# Substitutions in a nanobody designed against a Cloacibacterium WYL domain-containing protein

Target, a WYL domain-containing protein from Cloacibacterium sp.: MTLQEIQAAIEEHGNNFVQITFLNGSIIRCVLRDAYPAHPNDPRGYTEPYFYVTRIDVDQNPIEKFNCSEVQEIEAI

Starting nanobody, numbered sequentially: QVQLVETGGGLVQAGGSLRLSCAASGNISSIDIMGWFRQAPGKQRELVAAITRDGNKLYADSVKGRFTISRDNTKGSVYLQMNSLKPEDTAVYYCAALLFIGTTRATRYWGRGTQVTVSS

A model of the two together, with the target as the first chain:
């Protein structure tokens, strides 16, 4: 998905649970947080648009970052 | 800091019901997501149910239709009504609270757990 599509999903779903299907076929259940544009010269190496989620299906660190391009679909649960 | 205390566990026959309660204390206004996890001996801790501040609910497939999560934001309490219990539901049940701290941080707190034993 694009940055704009991820931003629209954040606005649509708010703090509700969603399911994300990734291009590699993996699936997570989470709450969408914030999305950010890429910067071409980012010293951290964030060269693609990215977003954060709060994971609820894991035992450890609940905040995770993904590139927008990894996402196939976001659905309400 | 947040502290979580579970109550309502015990021994019950298959087909029976139990209601778990979890009381939060401390900085309860910062709690975003509350939920229940369970761990059977020799297994990984797994999500059972979760509920957002706004009342949006999520269930593990194994418990859908049998368990109901609910929440009281004013008291900082979360509840799990467990109906049609099976021996497979035997586990220690843990209350969990997730506090969102800014844009990229969260902290998860765990209760001590309460034993649920379902006899055949």
């Amino acid at each position: 998905m694009t940055l704009q599509e991820i931003q629209a999903a954040i606005e649509e779903h708010g703090n509700n649970f969603v399911q994300i299907t990734f291009l590699n076929g993996s699936i997570i259940r989470c709450v969408l947080r914030d999305a950010y544009p890429a910067h071409p010269n980012d010293p951290r190496g964030y060269t693609e648009p990215y977003f954060y989620v709060t994971r609820i299906d894991v035992d450890q660190n609940p905040i995770e970052k993904f590139n927008c391009s990894e996402v196939q679909e976001i659905e309400a649960i | 800091q947040v502290q979580l205390v579970e109550t309502g566990g015990g021994l019950v026959q298959a087909g029976g019901s139990l209601r778990l309660s979890c009381a939060a204390s401390g900085n309860i206004s910062s709690i975003d997501i509350m939920g229940w996890f369970r761990q059977a001996p020799g297994k990984q801790r797994e999500l059972v149910a979760a509920i957002t501040r706004d009342g949006n609910k999520l269930y593990a497939d194994s418990v859908k239709g049998r368990f109901t999560i609910s929440r009281d934001n004013t008291k900082g309490s979360v509840y799990l009504q467990m109906n049609s219990l099976k021996p497979e539901d035997t586990a220690v049940y843990y209350c969990a609270a997730l506090l969102f701290i800014g844009t990229t941080r969260a902290t998860r707190y765990w209760g001590r757990g309460t034993q649920v034993t379902v006899s055949s």

All structures and binding effects described here were computed rather than measured.

## Arg108→Gly

In the starting design, the first baseline, CDR3 Arg108 hydrogen-bonded to the backbone of target Arg55 and Val58. With Arg108→Gly applied, predicted binding was reduced. Glycine made no lasting contact, and the salt bridge from binder Arg45 to target Asp59 also disappeared, suggesting that the long side chain anchored this target loop. Only improvements were carried forward, so the baseline stood.

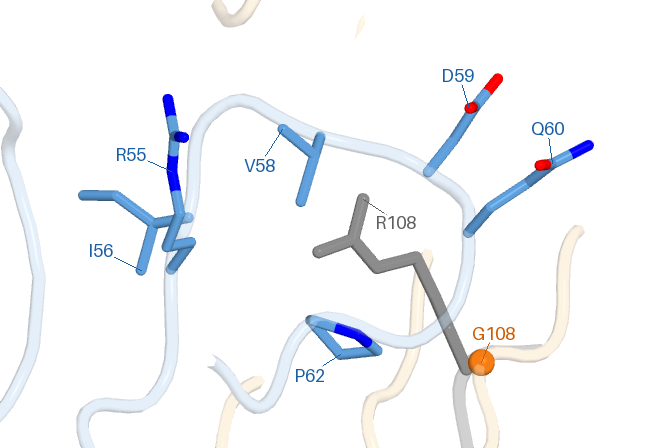
Arg108→Gly near target Arg55 and Val58, with the old side chain gray, the new residue orange and target residues blue. Here and below, any dashes link polar atoms that lie close in one sampled model; the text goes by what most predictions agree on, which may be fewer bonds.

## Leu98→Lys

CDR3 Leu98 rested against target Thr54 and Pro62. Modeling suggested that, upon Leu98→Lys, the binder lost much of its affinity. No reliable complex emerged, perhaps because burying a charge in this snug contact was too costly.

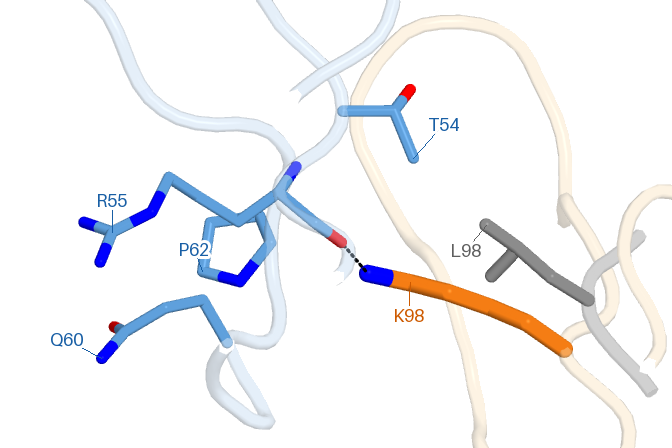
Leu98→Lys beside target Thr54 and Pro62.

## Ala106→Lys

CDR3 Ala106 lay against target Ile63. For the Ala106→Lys mutant, predicted affinity fell. Lysine still reached Ile63 but came close to target Arg33, and binder Thr104 left target Tyr52. Both added bulk and charge repulsion may have contributed.

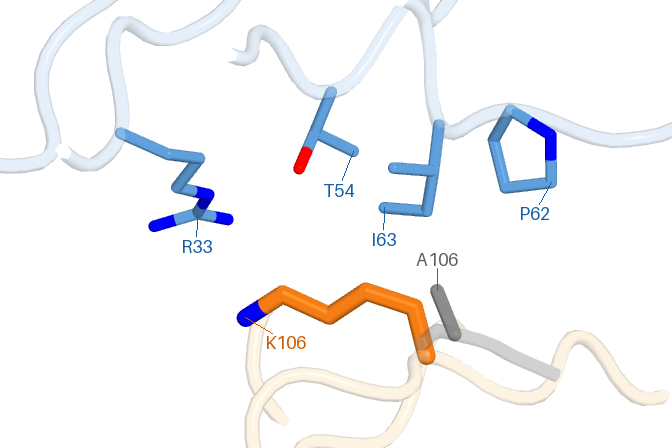
Ala106→Lys near target Arg33 and Ile63.

## Ile51→Pro

CDR2 Ile51 only grazed target Phe17. Versus the baseline, the Ile51→Pro mutant was predicted to be a far weaker binder. It could not be placed confidently on the target. Proline restricts the backbone and removes an amide hydrogen, so it may have distorted the base of CDR2.

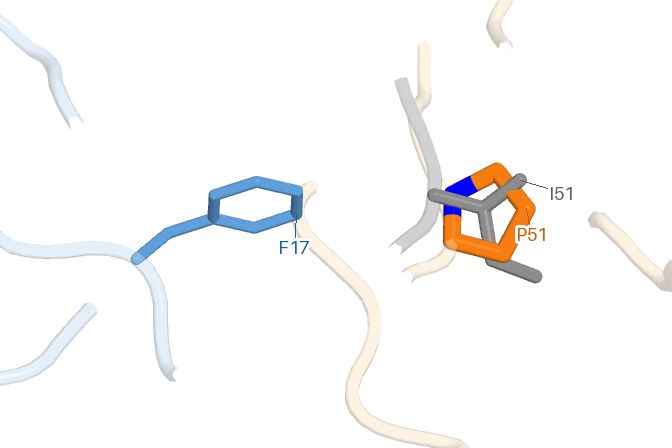
Ile51→Pro with target Phe17.

## Phe100→Leu

CDR3 Phe100 packed against target Arg33 and Ile63. With Phe100→Leu applied, computed binding was maintained. Leucine kept only the Arg33 contact, suggesting that a smaller hydrophobic group sufficed in this baseline. Phenylalanine stayed.

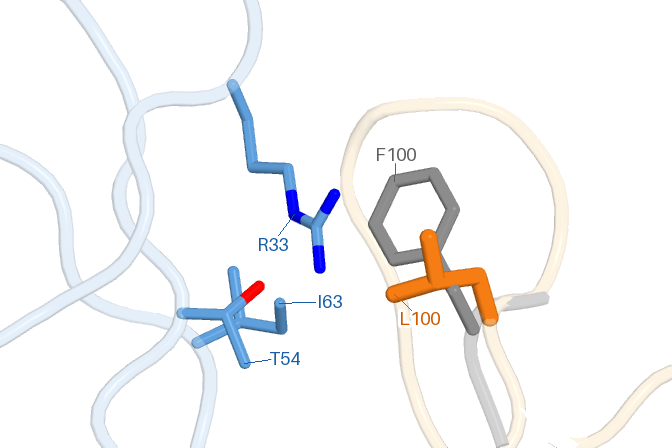
Phe100→Leu near target Arg33, Thr54 and Ile63.

## Asn56→Asp

CDR2 Asn56 touched target Asn16 and Phe17 and hydrogen-bonded to the latter's backbone. Modeling suggested that, upon Asn56→Asp, the binder retained its affinity. The similarly shaped aspartate reproduced these contacts, apparently gaining nothing from its charge, and was not adopted.

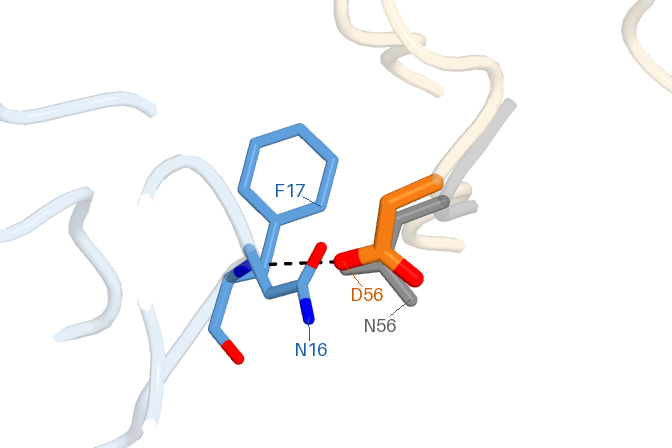
Asn56→Asp beside target Asn16 and Phe17.

## Lys57→Thr

CDR2 Lys57 made only glancing contact with target Phe17. For the Lys57→Thr mutant, predicted affinity rose, and it became the baseline.

Threonine merely brushed target Phe17 and Ile77, so direct contacts did not explain the gain. Elsewhere, the backbone of binder Gly102 gained a hydrogen bond to target Arg33, while binder Ile33 and Asn56 lost their packing against target Ile56 and Phe17, respectively. The nanobody may have settled differently on the target.

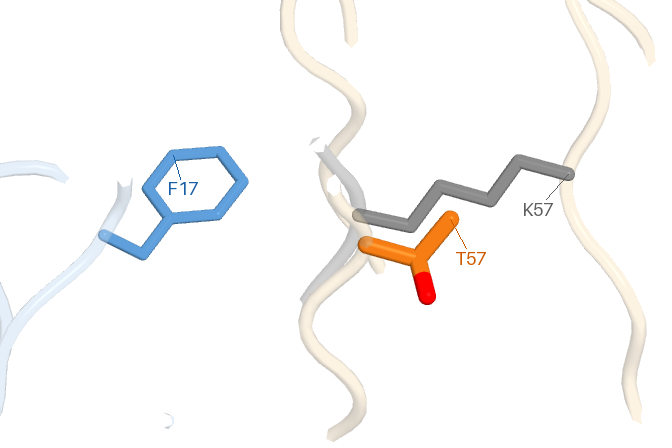
Lys57→Thr with target Phe17.

## Arg105→Asp

CDR3 Arg105 hydrogen-bonded through its backbone to target Arg33. Versus the new baseline, the Arg105→Asp mutant was predicted to be the weaker binder. Aspartate formed no salt bridge with Arg33 and only skimmed target Ile63. The backbone bonds from binder positions 102 and 105 both vanished, suggesting that loop conformation mattered more than complementary charge.

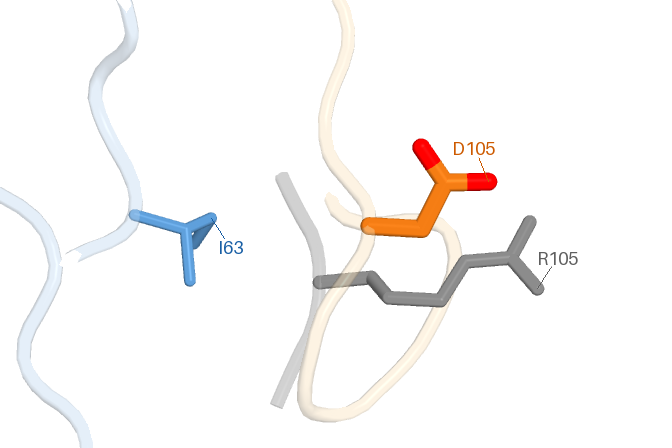
Arg105→Asp near target Ile63.

## Ile51→Met

Binder Ile51 sat at the fringe of target Phe17. With Ile51→Met applied, predicted binding was reduced. Methionine was equally peripheral, but binder Phe37 lost target Asp59 and binder Gly102 lost its bond to target Arg33. The β-branched isoleucine may have supported the binding surface from within.

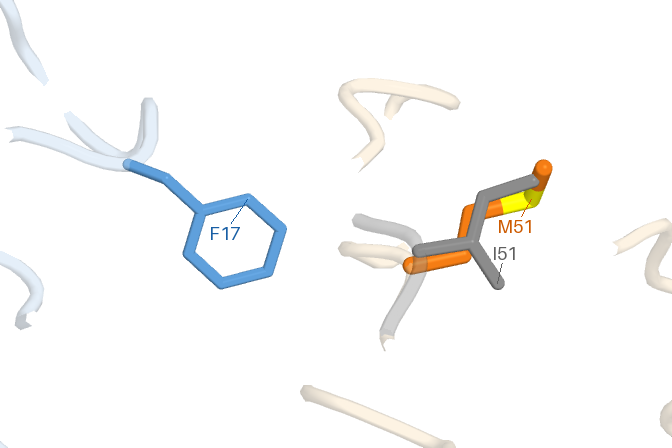
Ile51→Met with target Phe17.

## Thr52→Asn

CDR2 Thr52 leaned on target Phe17. Modeling suggested that, upon Thr52→Asn, the binder gained affinity, and the substitution joined Lys57→Thr in the baseline.

Asparagine kept the Phe17 contact and added hydrogen bonds to target Asn16 and the backbone of target Asn15. Its amide, both donor and acceptor, likely suited this polar loop. Farther away, binder Leu47 gained packing against target Ile56, although binder Arg108 lost its bond to target Arg55.

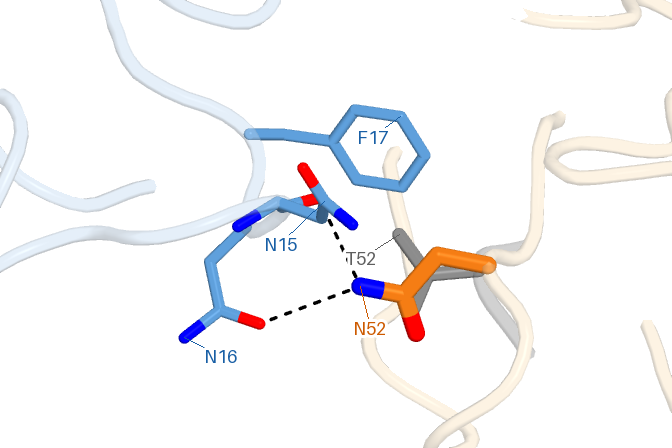
Thr52→Asn beside target Asn15, Asn16 and Phe17.

## Ala106→Met

Binder Ala106 now lightly touched target Arg33, Thr54, Pro62 and Ile63. For the Ala106→Met mutant, predicted affinity fell sharply. Methionine packed against Thr54 while binder Leu98 lost that contact, and binder Arg45 lost its salt bridge to target Asp59. The larger side chain seemingly displaced a useful neighbor.

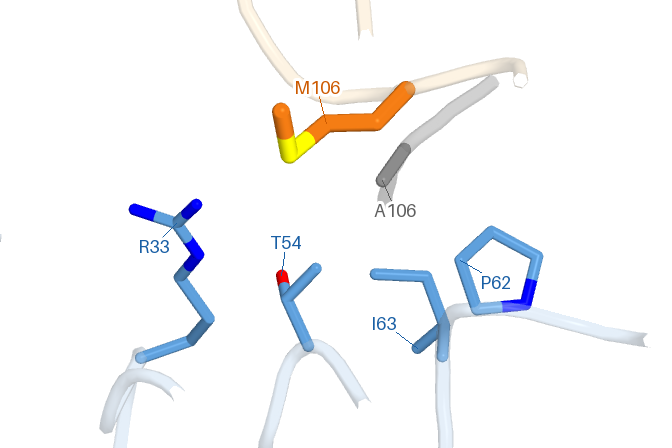
Ala106→Met among target Arg33, Thr54, Pro62 and Ile63.

## Phe100→Gln

In this baseline, binder Phe100 nestled among target Asn15, Val31, Arg33 and Thr54. The Phe100→Gln mutant was computed to be the weaker binder of the two. Glutamine hydrogen-bonded to Arg33 and Thr54 but packed only against Arg33, which lost its bonds to the backbone of binder Gly102 and Arg105. Given the earlier tolerance of leucine, hydrophobic packing seemed more valuable here than polar contacts.

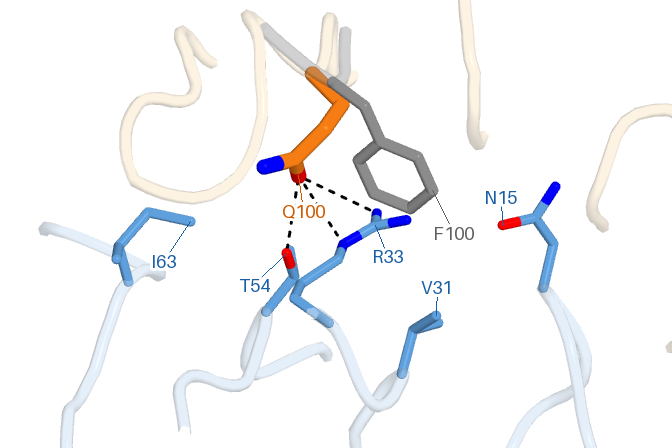
Phe100→Gln among target Asn15, Val31, Arg33 and Thr54.

## Arg108→Trp

Binder Arg108 now hydrogen-bonded to the backbone of target Val58, Asp59 and Gln60. With Arg108→Trp applied, binding was predicted to weaken. Tryptophan lay against target Ile56, Asp59 and Pro62 but kept only the Val58 bond. Like glycine, it probably could not replace a guanidinium group that donates to several carbonyls at once.

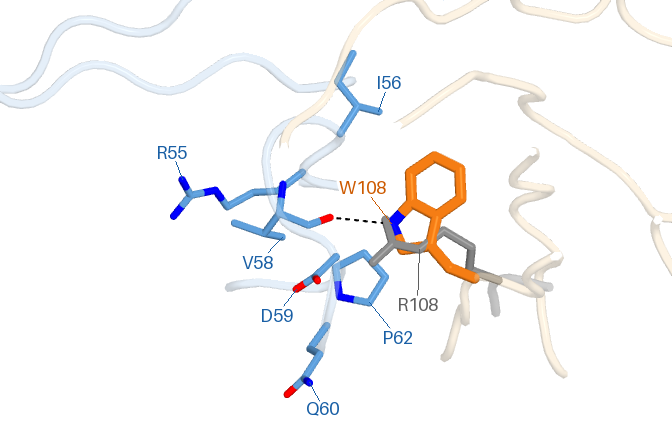
Arg108→Trp near target Ile56, Val58, Asp59, Gln60 and Pro62.

## Ile51→Leu

Binder Ile51 still scarcely reached target Phe17. Modeling suggested that, upon Ile51→Leu, the binder lost affinity. Leucine was just as marginal and no contact was lost, so the interface offered no explanation. Together with proline and methionine, it pointed to a structural preference for isoleucine.

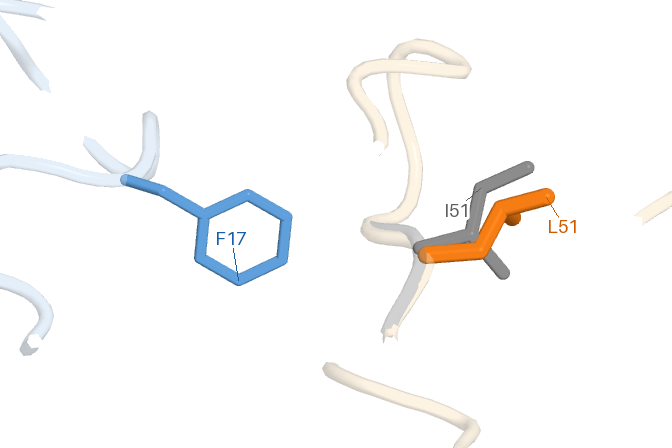
Ile51→Leu with target Phe17.

## Ile33→Phe

CDR1 Ile33 rested on target Phe17. For the Ile33→Phe mutant, computed affinity dropped. The ring additionally reached target Asn15 and Val31, but binder Phe100 lost Asn15 and binder Arg105 lost target Ile63. The binder's two phenylalanines may have competed for one patch.

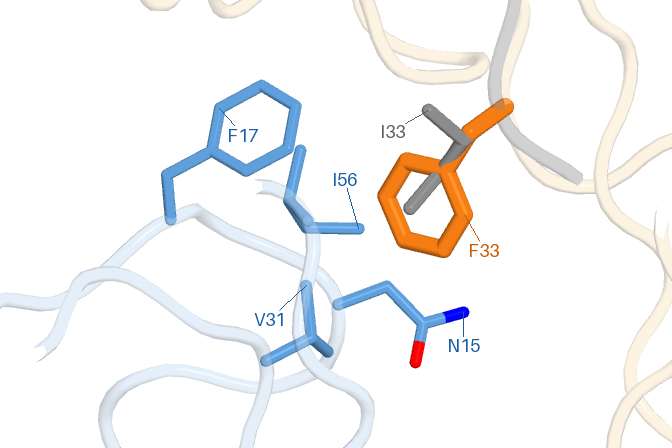
Ile33→Phe near target Asn15, Phe17 and Val31.

## Ala106→Phe

Binder Ala106 sat loosely among target Arg33, Thr54, Pro62 and Ile63. Versus the baseline, the Ala106→Phe mutant was predicted to be the weaker binder. The ring packed against Pro62 and Ile63, but binder Phe37, Arg105 and Arg108 each lost a packing contact. As with lysine and methionine, extra bulk appeared to disturb the surrounding fit.

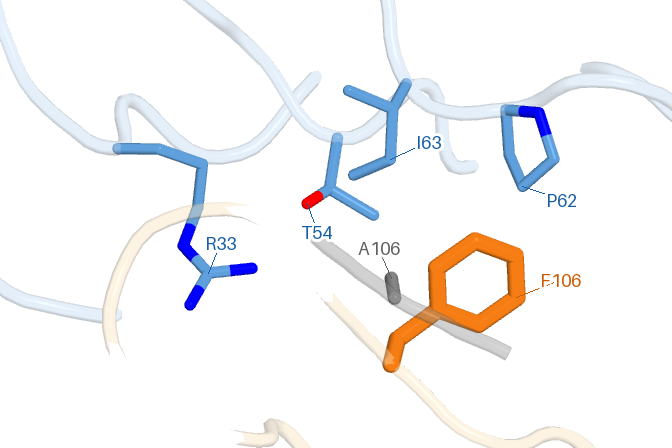
Ala106→Phe beside target Pro62 and Ile63.

## Thr57→Val

Binder Thr57 brushed target Phe17 and Ile77. With Thr57→Val applied, predicted binding was maintained. Contacts were unchanged, suggesting that the earlier gain came from β-branching or from removing lysine, rather than from the hydroxyl. Threonine was retained.

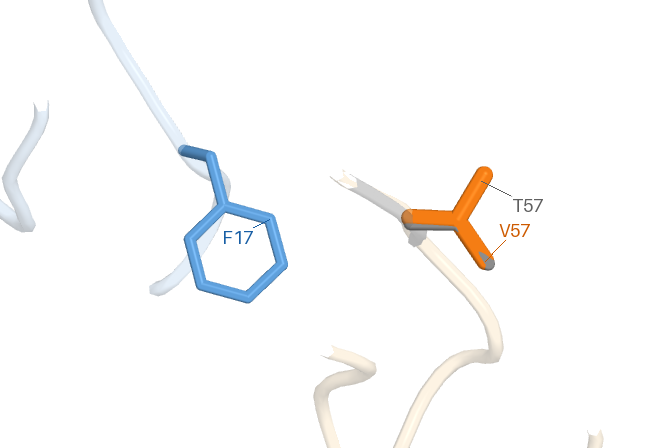
Thr57→Val with target Phe17.

## Ile101→Asp

CDR3 Ile101 made only faint contact with target Arg33. Modeling suggested that, upon Ile101→Asp, the binder suffered a large loss of affinity. Aspartate found no stable partner, binder Phe37 and Arg45 stopped packing against target Asp59, and binder Asn52 lost its bond to target Asn16. Such scattered changes hinted at a reshaped CDR3, though local contacts did not explain them.

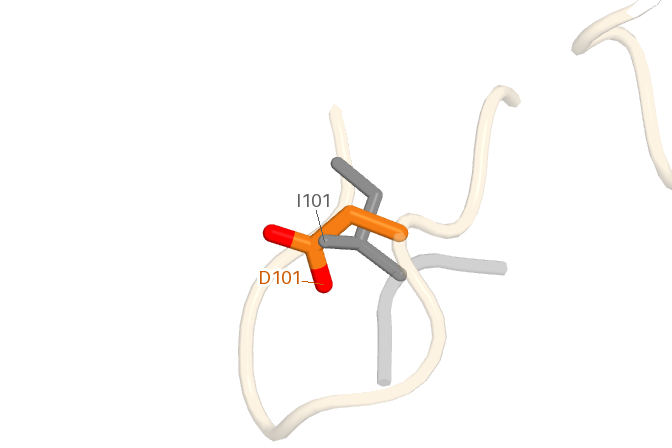
Ile101→Asp, with no target residue near enough to be drawn.

## Thr103→Tyr

CDR3 Thr103 hydrogen-bonded to target Tyr36. For the Thr103→Tyr mutant, predicted affinity fell steeply. Tyrosine kept that bond and added packing, yet binder Phe100 lost target Asn15 and Val31, and binder Arg45 lost its salt bridge. Accommodating the ring may have levered the binder away from better contacts.

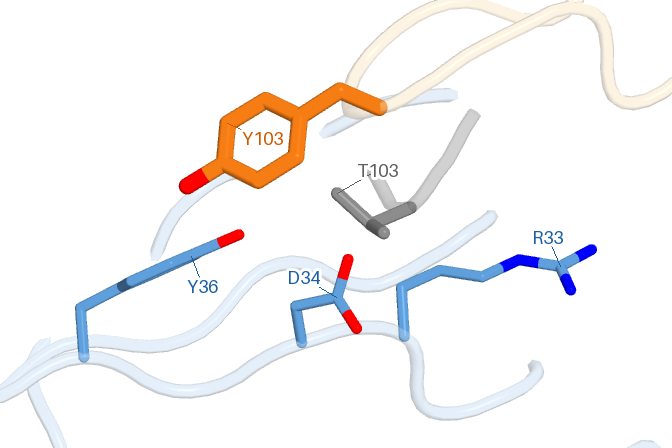
Thr103→Tyr near target Arg33, Asp34 and Tyr36.

## Lys57→Thr/Thr52→Asn

The best design carried Lys57→Thr/Thr52→Asn. Its interface was modeled with confidence, and it was predicted to bind far better than the starting nanobody.

Final sequence: QVQLVETGGGLVQAGGSLRLSCAASGNISSIDIMGWFRQAPGKQRELVAAINRDGNTLYADSVKGRFTISRDNTKGSVYLQMNSLKPEDTAVYYCAALLFIGTTRATRYWGRGTQVTVSS

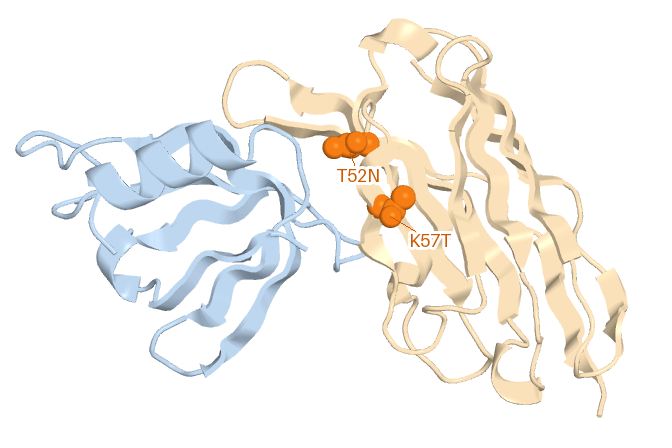
The final complex, with the target pale blue, the binder pale orange and the Lys57→Thr/Thr52→Asn side chains as orange spheres.

In CDR2, the predictions favored an amide at binder position 52 to engage target Asn15 and Asn16, threonine or valine at 57, and either asparagine or aspartate at 56. Binder Ile33, Ala50 and Leu58 provided hydrophobic cover for target Phe17.

In CDR3, they favored leucine at 98 against target Thr54, a hydrophobic side chain at 100 against target Arg33, a small hydrogen-bonding residue at 103 facing target Tyr36, and arginine at 108 for the target backbone from Val58 to Gln60. Framework Arg45 and Asp61 formed salt bridges with target Asp59 and Arg29, respectively, although neither was varied.

The predictions disfavored extra bulk at binder positions 33, 103 and 106, lysine at 98, glutamine at 100, aspartate at 101 or 105, and every tested replacement of Ile51. A new local contact generally did not help when established contacts elsewhere gave way.